Mutating an antibody Fv against a Cystobacterineae immunity protein

The target is an Immunity MXAN-0049 protein domain-containing protein from Cystobacterineae, possibly a single domain of it. The site consists of a charged strand, a short helix and the surrounding loops.

Target sequence: MEGQSEPYFILNALRIIRCIDDARCEEVRYWRPEDGDPDKVGQYRVVAGMRIDPSKVGDSHIFRPWGWTVALLVSERLKQVMEEEGITGTKFVEVA

Starting Fv: VH: EVQLVESGGGLVQPKGSLKLSCAASGFTFSRSLMNWVRQAPGKGLEWVARILSKADGYVTYYADSVKDRFTISRDDSQSMLYLQMNNLKTEDTAMYYCVRNNFLYWGQGTSVTVSS VL: DIQMTQSPASLSASVGETVTITCRASGNVADPVAWFQQKQGKSPQLLVYNADNLADGVPSRFSGSGSGTQYSLKINSLQPEDFGSYYCQHNLSDIPTFGGGTKLEIK

A model of the two together, with the target as the first chain:
Amino acid sequence: MEGQSEPYFILNALRIIRCIDDARCEEVRYWRPEDGDPDKVGQYRVVAGMRIDPSKVGDSHIFRPWGWTVALLVSERLKQVMEEEGITGTKFVEVA
Amino acid sequence: EVQLVESGGGLVQPKGSLKLSCAASGFTFSRSLMNWVRQAPGKGLEWVARILSKADGYVTYYADSVKDRFTISRDDSQSMLYLQMNNLKTEDTAMYYCVRNNFLYWGQGTSVTVSS
Amino acid sequence: DIQMTQSPASLSASVGETVTITCRASGNVADPVAWFQQKQGKSPQLLVYNADNLADGVPSRFSGSGSGTQYSLKINSLQPEDFGSYYCQHNLSDIPTFGGGTKLEIK
Repeated sequence: MEGQSEPYFILNALRIIRCIDDARCEEVRYWRPEDGDPDKVGQYRVVAGMRIDPSKVGDSHIFRPWGWTVALLVSERLKQVMEEEGITGTKFVEVA
Repeated sequence: EVQLVESGGGLVQPKGSLKLSCAASGFTFSRSLMNWVRQAPGKGLEWVARILSKADGYVTYYADSVKDRFTISRDDSQSMLYLQMNNLKTEDTAMYYCVRNNFLYWGQGTSVTVSS
Repeated sequence: DIQMTQSPASLSASVGETVTITCRASGNVADPVAWFQQKQGKSPQLLVYNADNLADGVPSRFSGSGSGTQYSLKINSLQPEDFGSYYCQHNLSDIPTFGGGTKLEIK
């Protein structure tokens, strides 16, 4: 009986990039002054059908979009490596 | 490619009614927020109405100038946006544009003239 | 509702000149401010979104700037195809509004 499991880690994507292309998204709505949090005004309240401007990303492989940090974005290269290693439990949606 | 094609404009008398349509293609209509924008001859752009996506509950918003007279609606199964215009006034004379979300995609417009 | 006061209402300039059009919001509109170009008889075209991002295919001689209540569209080295009308718009709330427009005439 092997009495040990491999360790687990917290994945913190530290890079935040202002890359959402509001014009190409299907629905974008913003935090407004009347919503009661002045620090959030202009950030996203809803992003559906997200599209990004890839010219803003540079060489980054894993990051979060400014104003919508519930999303985790990865490069095609990183997606391919995860698939090649047989990593399951993920769903990728193309945004560029 | 995204296409928006408006129809249903024409000449109508004051206090009359007219229903505009917009046929959408090239994107998932049910996931999109939609707008109507108008432009009176020789004047600027005026936002008229907005309807949110299915996921956001089809909530509607109206400019004060049209509130209680105009109704925006949609049929996601046919990818159609509508604007029902009641109690029309001469100041409603304009080109009416169907516009997706953050205003990248505009139709070519349909002309409405309200005149006796 | 937030009002957008656009100035000037009309502007004449020569090819090669640099012009600036401004919009003042009646309240803080944050970054969701857009600029549109409309040529005679055509639908408006998006130039700038989120105050300073150029839409795809827009020449780099156009630039947007501003924050809070003050926003500007700058056109460097005017070309003959740049004449037409220009509109700012805020889209922060669910009730967006346009500025009154600027008619740009090339001398």

Numbering is sequential along each chain. Antibody residues are marked VH or VL, and unmarked residues are the target's. Every structure and binding effect here is computed rather than measured.

At the start, VH lies against the strand at Glu26 to Arg29, while VL meets Asp22 in the helix, Tyr30 and the loop residue Val41. Each design is built on the running best, initially this Fv, and compared with it.

VH Arg31→Glu/Leu52→Arg/Asn101→Asp with VL Ala30→Asn is a far poorer predicted binder. VH Asn101, in CDR-H3, originally hydrogen-bonds to the backbone of Cys25 and Val28. The mutations bring acids near Glu26 and a base near Arg29, so repulsion is plausible, but the complex is too uncertain to show it.

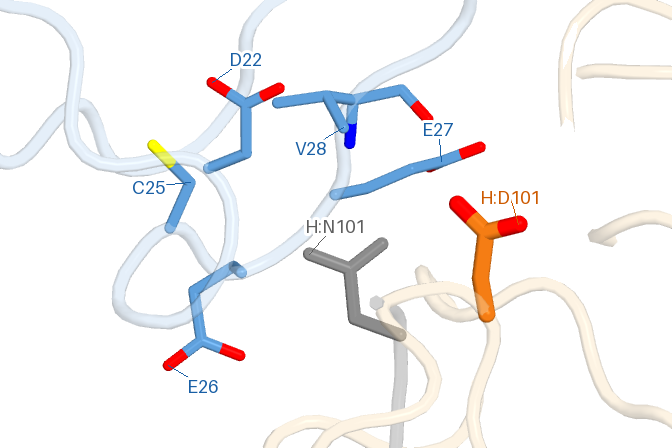
VH Asn101→Asp near Cys25, Glu26 and Val28, with the old side chain gray, the new one orange and target residues blue. Dashes in these pictures mark polar contacts in a single prediction; the text follows the consensus of the predictions, so the two can differ.

VH Arg31→His/Leu104→Met with VL Pro32→Ala/Ser93→Trp scores far below the start. The first three positions originally rest on Glu26, Ala23 and Tyr30, while VL Ser93 only grazes Arg32. Without a dependable model, no single mutation can be blamed.

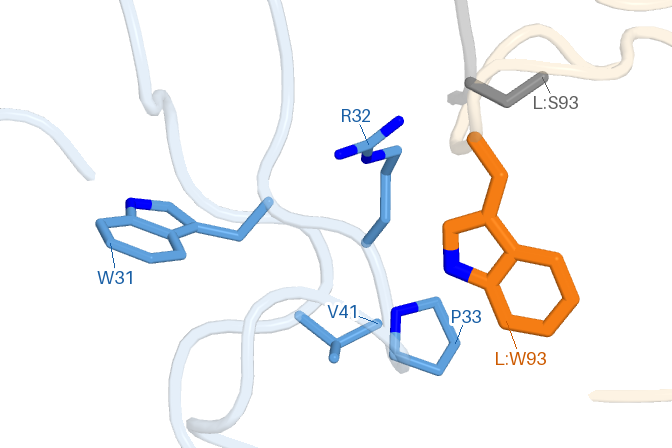
VL Ser93→Trp near Arg32 and Pro33.

VH Leu52→Phe alone brings a large predicted loss. This CDR-H2 leucine lies against Arg29. An aromatic ring can stack on arginine, but no reliable arrangement emerges, and the contacts leave the loss unexplained.

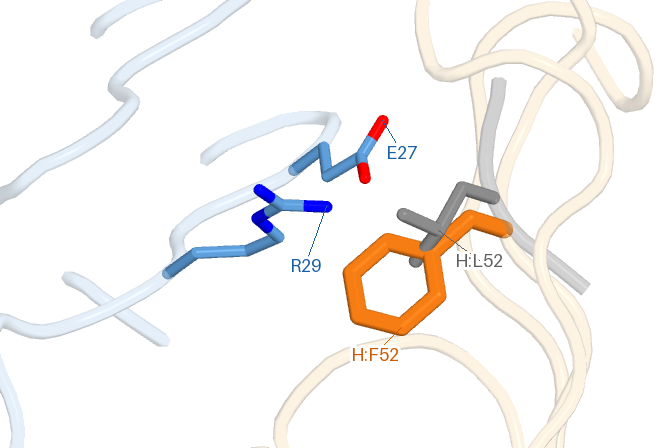
VH Leu52→Phe beside Glu27 and Arg29.

With VL Ala30→Thr, the modelled interaction gets much weaker. The CDR-L1 alanine touches Val41. A branched, more polar side chain may fit poorly there, though its placement is uncertain.

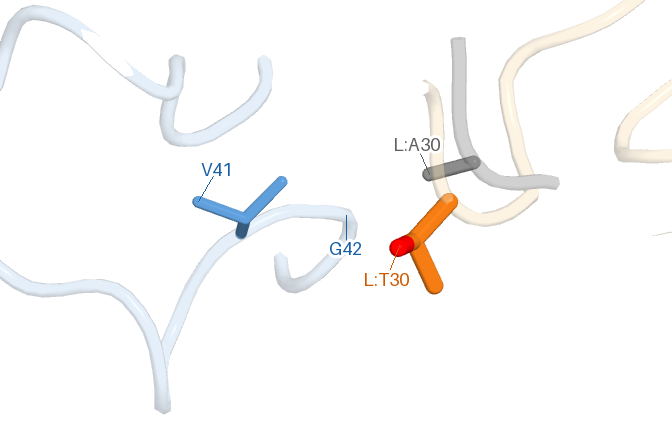
VL Ala30→Thr beside Val41 and Gly42.

VH Thr28→Asp/Ser53→Pro/Leu104→Gln is predicted to bind far more weakly. VH Ser53 hydrogen-bonds to Glu27 through both backbone and side chain, and proline can donate neither bond. An acid also arrives near Glu26, and a polar group at Ala23. Any could matter, since the binding geometry is unresolved.

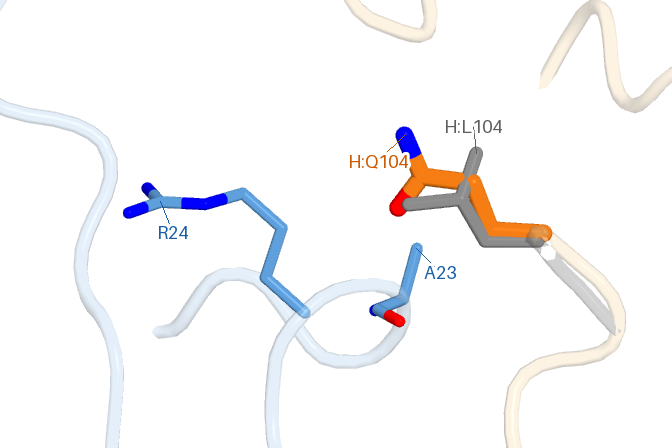
VH Leu104→Gln near Ala23 and Arg24, overlaid on the earlier design's pose.

VH Leu104→Glu with VL Asn50→Lys/Ser93→Ala also scores far below the running best. Charges replace the nonpolar contact with Ala23 and the CDR-L2 asparagine that hydrogen-bonds to Asp22. Lysine could in principle pair with Asp22, but no trustworthy complex supports this.

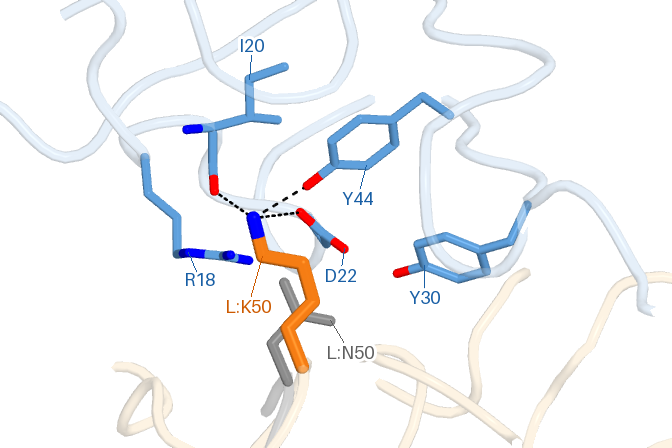
VL Asn50→Lys near Asp22, Tyr30 and Tyr44.

VL Ala55→Asp gives a large predicted loss. This CDR-L2 alanine has no consistent target contact and the mutant cannot be placed reliably, so the cause is unclear.

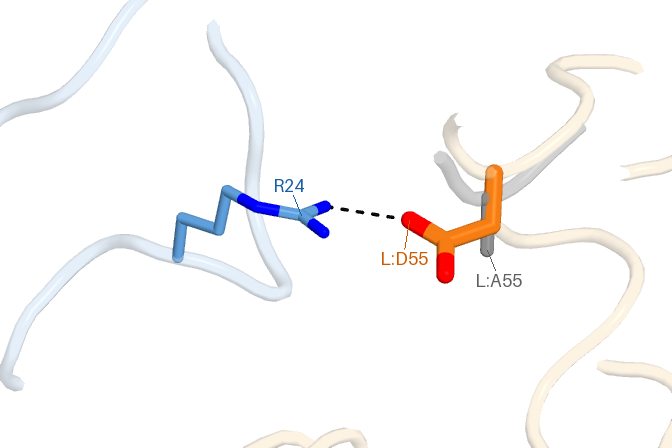
VL Ala55→Asp near Arg24.

VL Asp94→Glu makes a much poorer predicted binder. The CDR-L3 aspartate forms salt bridges with Arg29 and Arg32. Glutamate keeps the charge but reaches farther, so exact geometry may matter, although its own contacts are undetermined.

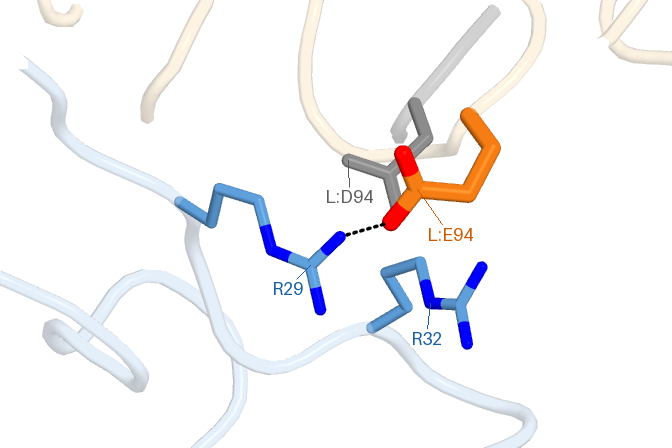
VL Asp94→Glu beside Arg29 and Arg32.

For VH Leu52→Tyr with VL Asn53→Asp/Asn91→Gln/Asp94→Tyr, the modelled interaction is far weaker. The asparagines only brush Lys56 and Tyr30, whereas the other positions both engage Arg29. Removing the acid that pairs with it is one possible cause in an unresolved complex.

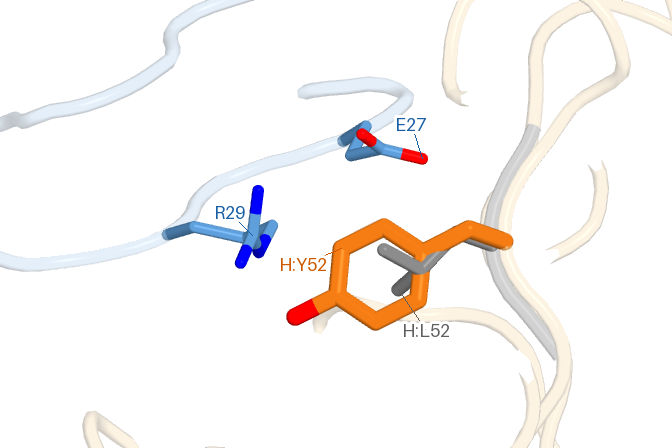
VH Leu52→Tyr near Glu27 and Arg29, overlaid on the earlier design's pose.

VL Tyr49→Phe/Asn50→Lys/Leu92→Trp scores far below the start. The framework tyrosine meets Asp21, the asparagine bonds to Asp22, and the leucine nestles among Tyr30, Pro33 and Val41. Tryptophan may crowd that patch, but the model is too uncertain to say.

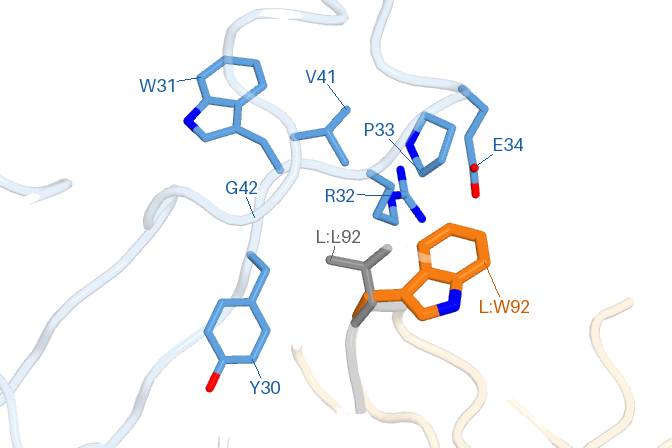
VL Leu92→Trp near Tyr30, Pro33 and Val41.

VH Leu52→Phe/Asn102→Gly with VL Leu92→Ile is predicted to bind more tightly and becomes the running best. The phenylalanine covers Glu27 as well as Arg29, while VH Asp56 no longer presses against Glu27. Glycine gives up hydrogen bonds to Asp22 and Tyr30, and isoleucine keeps the Tyr30 contact. Because the phenylalanine alone gave a large predicted loss, its effect seems to depend on its companions.

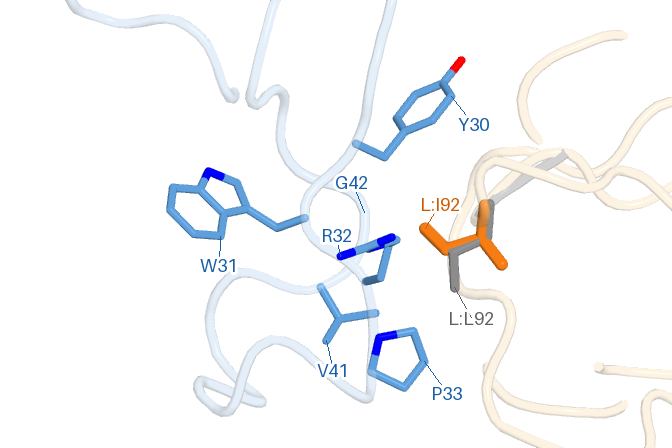
VL Leu92→Ile near Tyr30, Pro33 and Val41.

VH Asp56→Arg with VL Ala30→His/Ile92→Gln brings a large predicted loss. Arginine replaces the salt-bridge partner of Arg29 with a like charge, and polar side chains replace nonpolar ones at Val41 and Tyr30. No reliable structure distinguishes these possible costs.

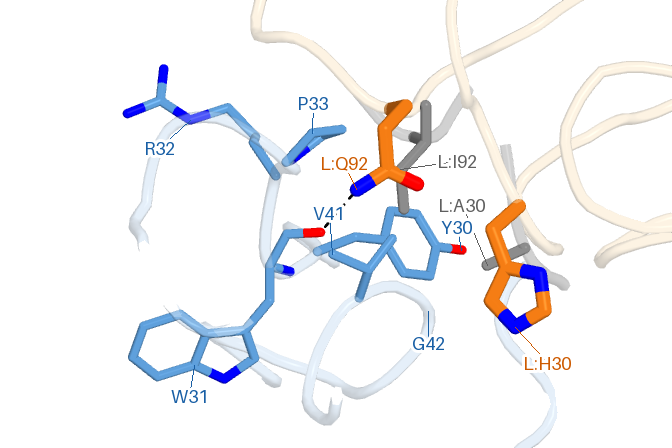
VL Ala30→His/Ile92→Gln near Tyr30 and Val41.

VH Thr28→Val/Arg31→Ile with VL Asp31→Tyr is a far poorer predicted binder. In the running best, VH Arg31 pairs with Glu26 and VL Asp31 with Arg18. Neither replacement can form a salt bridge, which may contribute, though the new interface is uncertain.

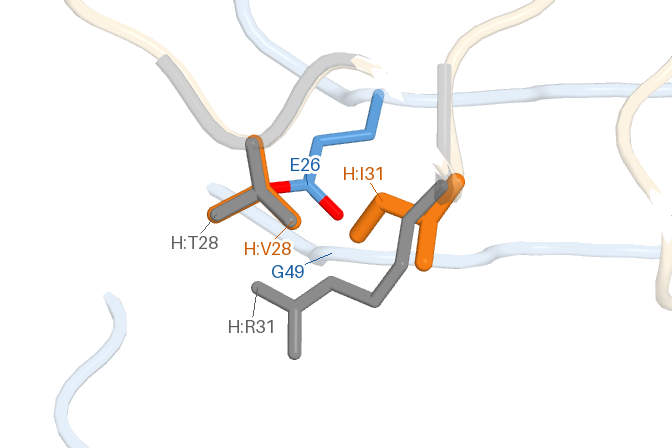
VH Thr28→Val/Arg31→Ile near Glu26, overlaid on the earlier design's pose.

With VH Asp56→Ser, the modelled interaction gets much stronger, and this becomes the running best. The CDR-H2 aspartate pairs with Arg29 but sits close to the like-charged Glu27. Serine gives up the salt bridge and hydrogen-bonds to Glu27. Between opposite target charges, a small neutral donor probably fits better than a charged side chain that repels one of them.

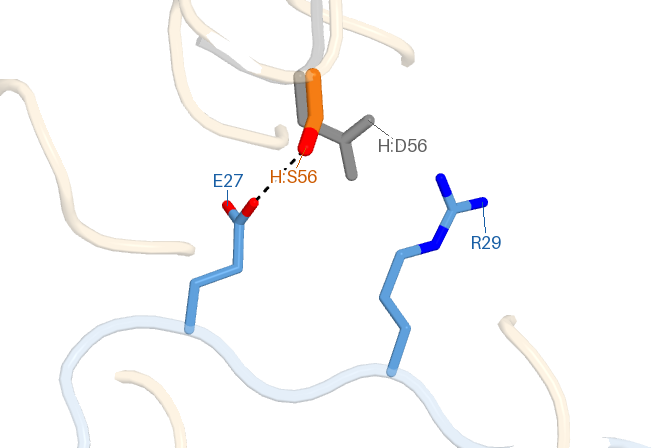
VH Asp56→Ser beside Glu27 and Arg29.

VL Pro32→Arg/Ala55→Asp/Asn91→Ser/Ile92→Leu yields a predicted gain and is carried forward. Where proline rested on Tyr30 and Gly42, arginine lies against Tyr30 and Tyr44, forms a salt bridge with Asp22, and hydrogen-bonds to Tyr44 and the Gly42 backbone. VL Asp55, costly on its own earlier, now pairs with Arg24. The serine still only skims Tyr30, and the restored leucine keeps that ring but not Val41. The new polar contacts together plausibly outweigh the lost links from VH Tyr105 to Arg24 and VL Asp31 to Arg18.

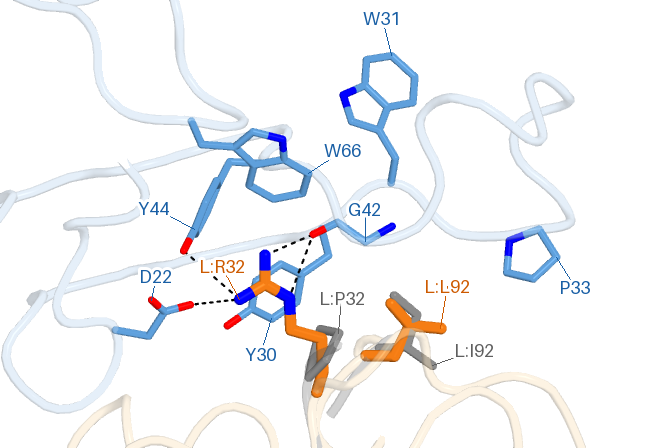
VL Pro32→Arg/Ile92→Leu near Asp22, Tyr30, Gly42 and Tyr44.

VH Asn101→Ala/Leu104→Pro with VL Ala30→Gly/Tyr49→Phe scores far below the running best. Alanine loses the hydrogen bonds to the Cys25 and Val28 backbone, proline loses Arg24, and glycine scarcely reaches Val41. VH Leu33 and VH Ser53 also let go of Glu27. The phenylalanine adds contact with Asp22, but the looser hold on the strand probably dominates.

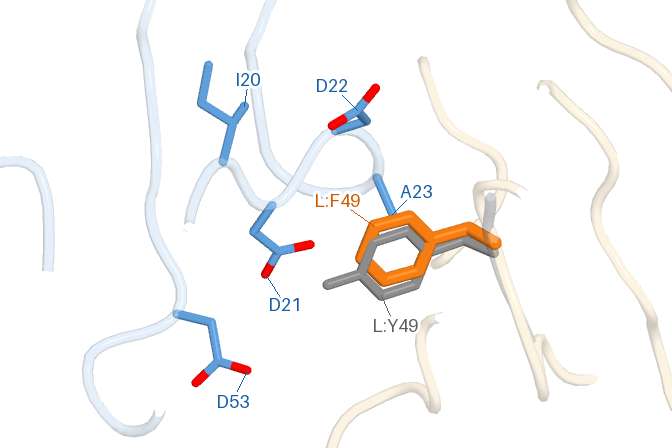
VL Tyr49→Phe beside Asp21, Asp22 and Ala23.

VH Leu33→Asp/Phe52→Ile with VL Asn28→Ile is predicted to bind much more weakly. The CDR-H1 aspartate gains a salt bridge with Arg29, but puts a like charge beside Glu27 and loses the backbone hydrogen bond to Glu26. VH Ile52 keeps only Arg29, and VH Ser53 and VH Asn101 lose strand contacts too. New contacts, including VL Ile28 against Pro33, apparently do not compensate.

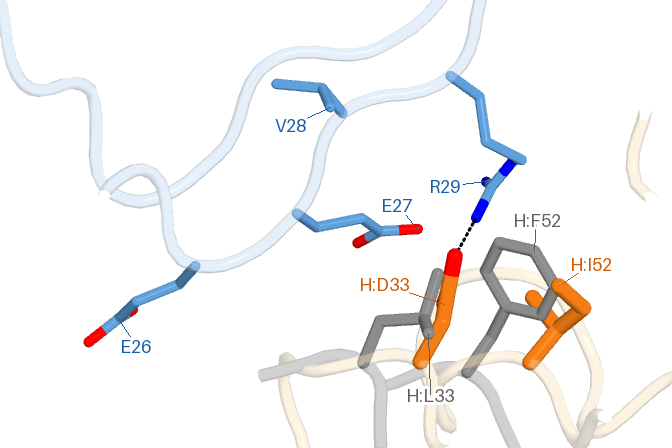
VH Leu33→Asp/Phe52→Ile beside Glu26, Glu27 and Arg29.

VL Asn53→Ser/Ser91→Asn/Leu92→Ile scores about level with the running best and is not kept. VL Ser53 hydrogen-bonds to Lys56, which asparagine only brushed, and VL Ser93 gains contact with Arg32. The other two positions meet Tyr30 as before, so the added contacts bring no clear net benefit.

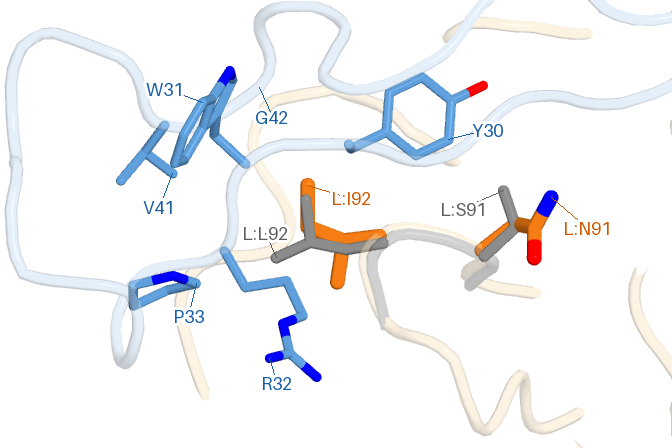
VL Ser91→Asn/Leu92→Ile near Tyr30 and Arg32.

The best design overall carries VH Leu52→Phe/Asp56→Ser/Asn102→Gly and VL Pro32→Arg/Ala55→Asp/Asn91→Ser. It is a far better predicted binder than the start, with a confidently modelled interface.

Final Fv: VH: EVQLVESGGGLVQPKGSLKLSCAASGFTFSRSLMNWVRQAPGKGLEWVARIFSKASGYVTYYADSVKDRFTISRDDSQSMLYLQMNNLKTEDTAMYYCVRNGFLYWGQGTSVTVSS VL: DIQMTQSPASLSASVGETVTITCRASGNVADRVAWFQQKQGKSPQLLVYNADNLDDGVPSRFSGSGSGTQYSLKINSLQPEDFGSYYCQHSLSDIPTFGGGTKLEIK

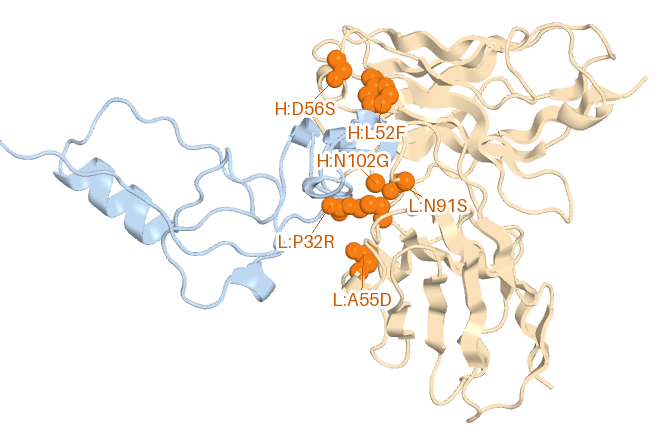
The final complex, with the target pale blue, the Fv pale orange and side chains that differ from the start as orange spheres.

The predictions favor a firm hold on the target's strand. Neutral hydrogen-bond donors suit it: serines at VH 53 and 56 for Glu27, and asparagine at VH 101 for the Cys25 and Val28 backbone. VH Arg31 pairs with Glu26, VH Arg100 bonds to the Arg24 and Cys25 backbone, and VH Leu33 and VH Phe52 cover Glu27. Only the serine at VH 56 shows a gain in isolation.

Around the strand, the favored design matches charges, with VL Arg32 at Asp22, VL Asp55 and VL Asp56 at Arg24, and VL Asp94 at Arg29 and Arg32. Modest nonpolar side chains at VH 104, VL 92 and VL 30 meet Ala23, Tyr30 and Val41. The predictions argue against acids beside Glu27, removing the strand's hydrogen-bond partners, or enlarging VL Ala30 or VL Asp94. They also caution against judging a mutation out of context, since VH Phe52 and VL Asp55 each score poorly alone yet belong to the best design.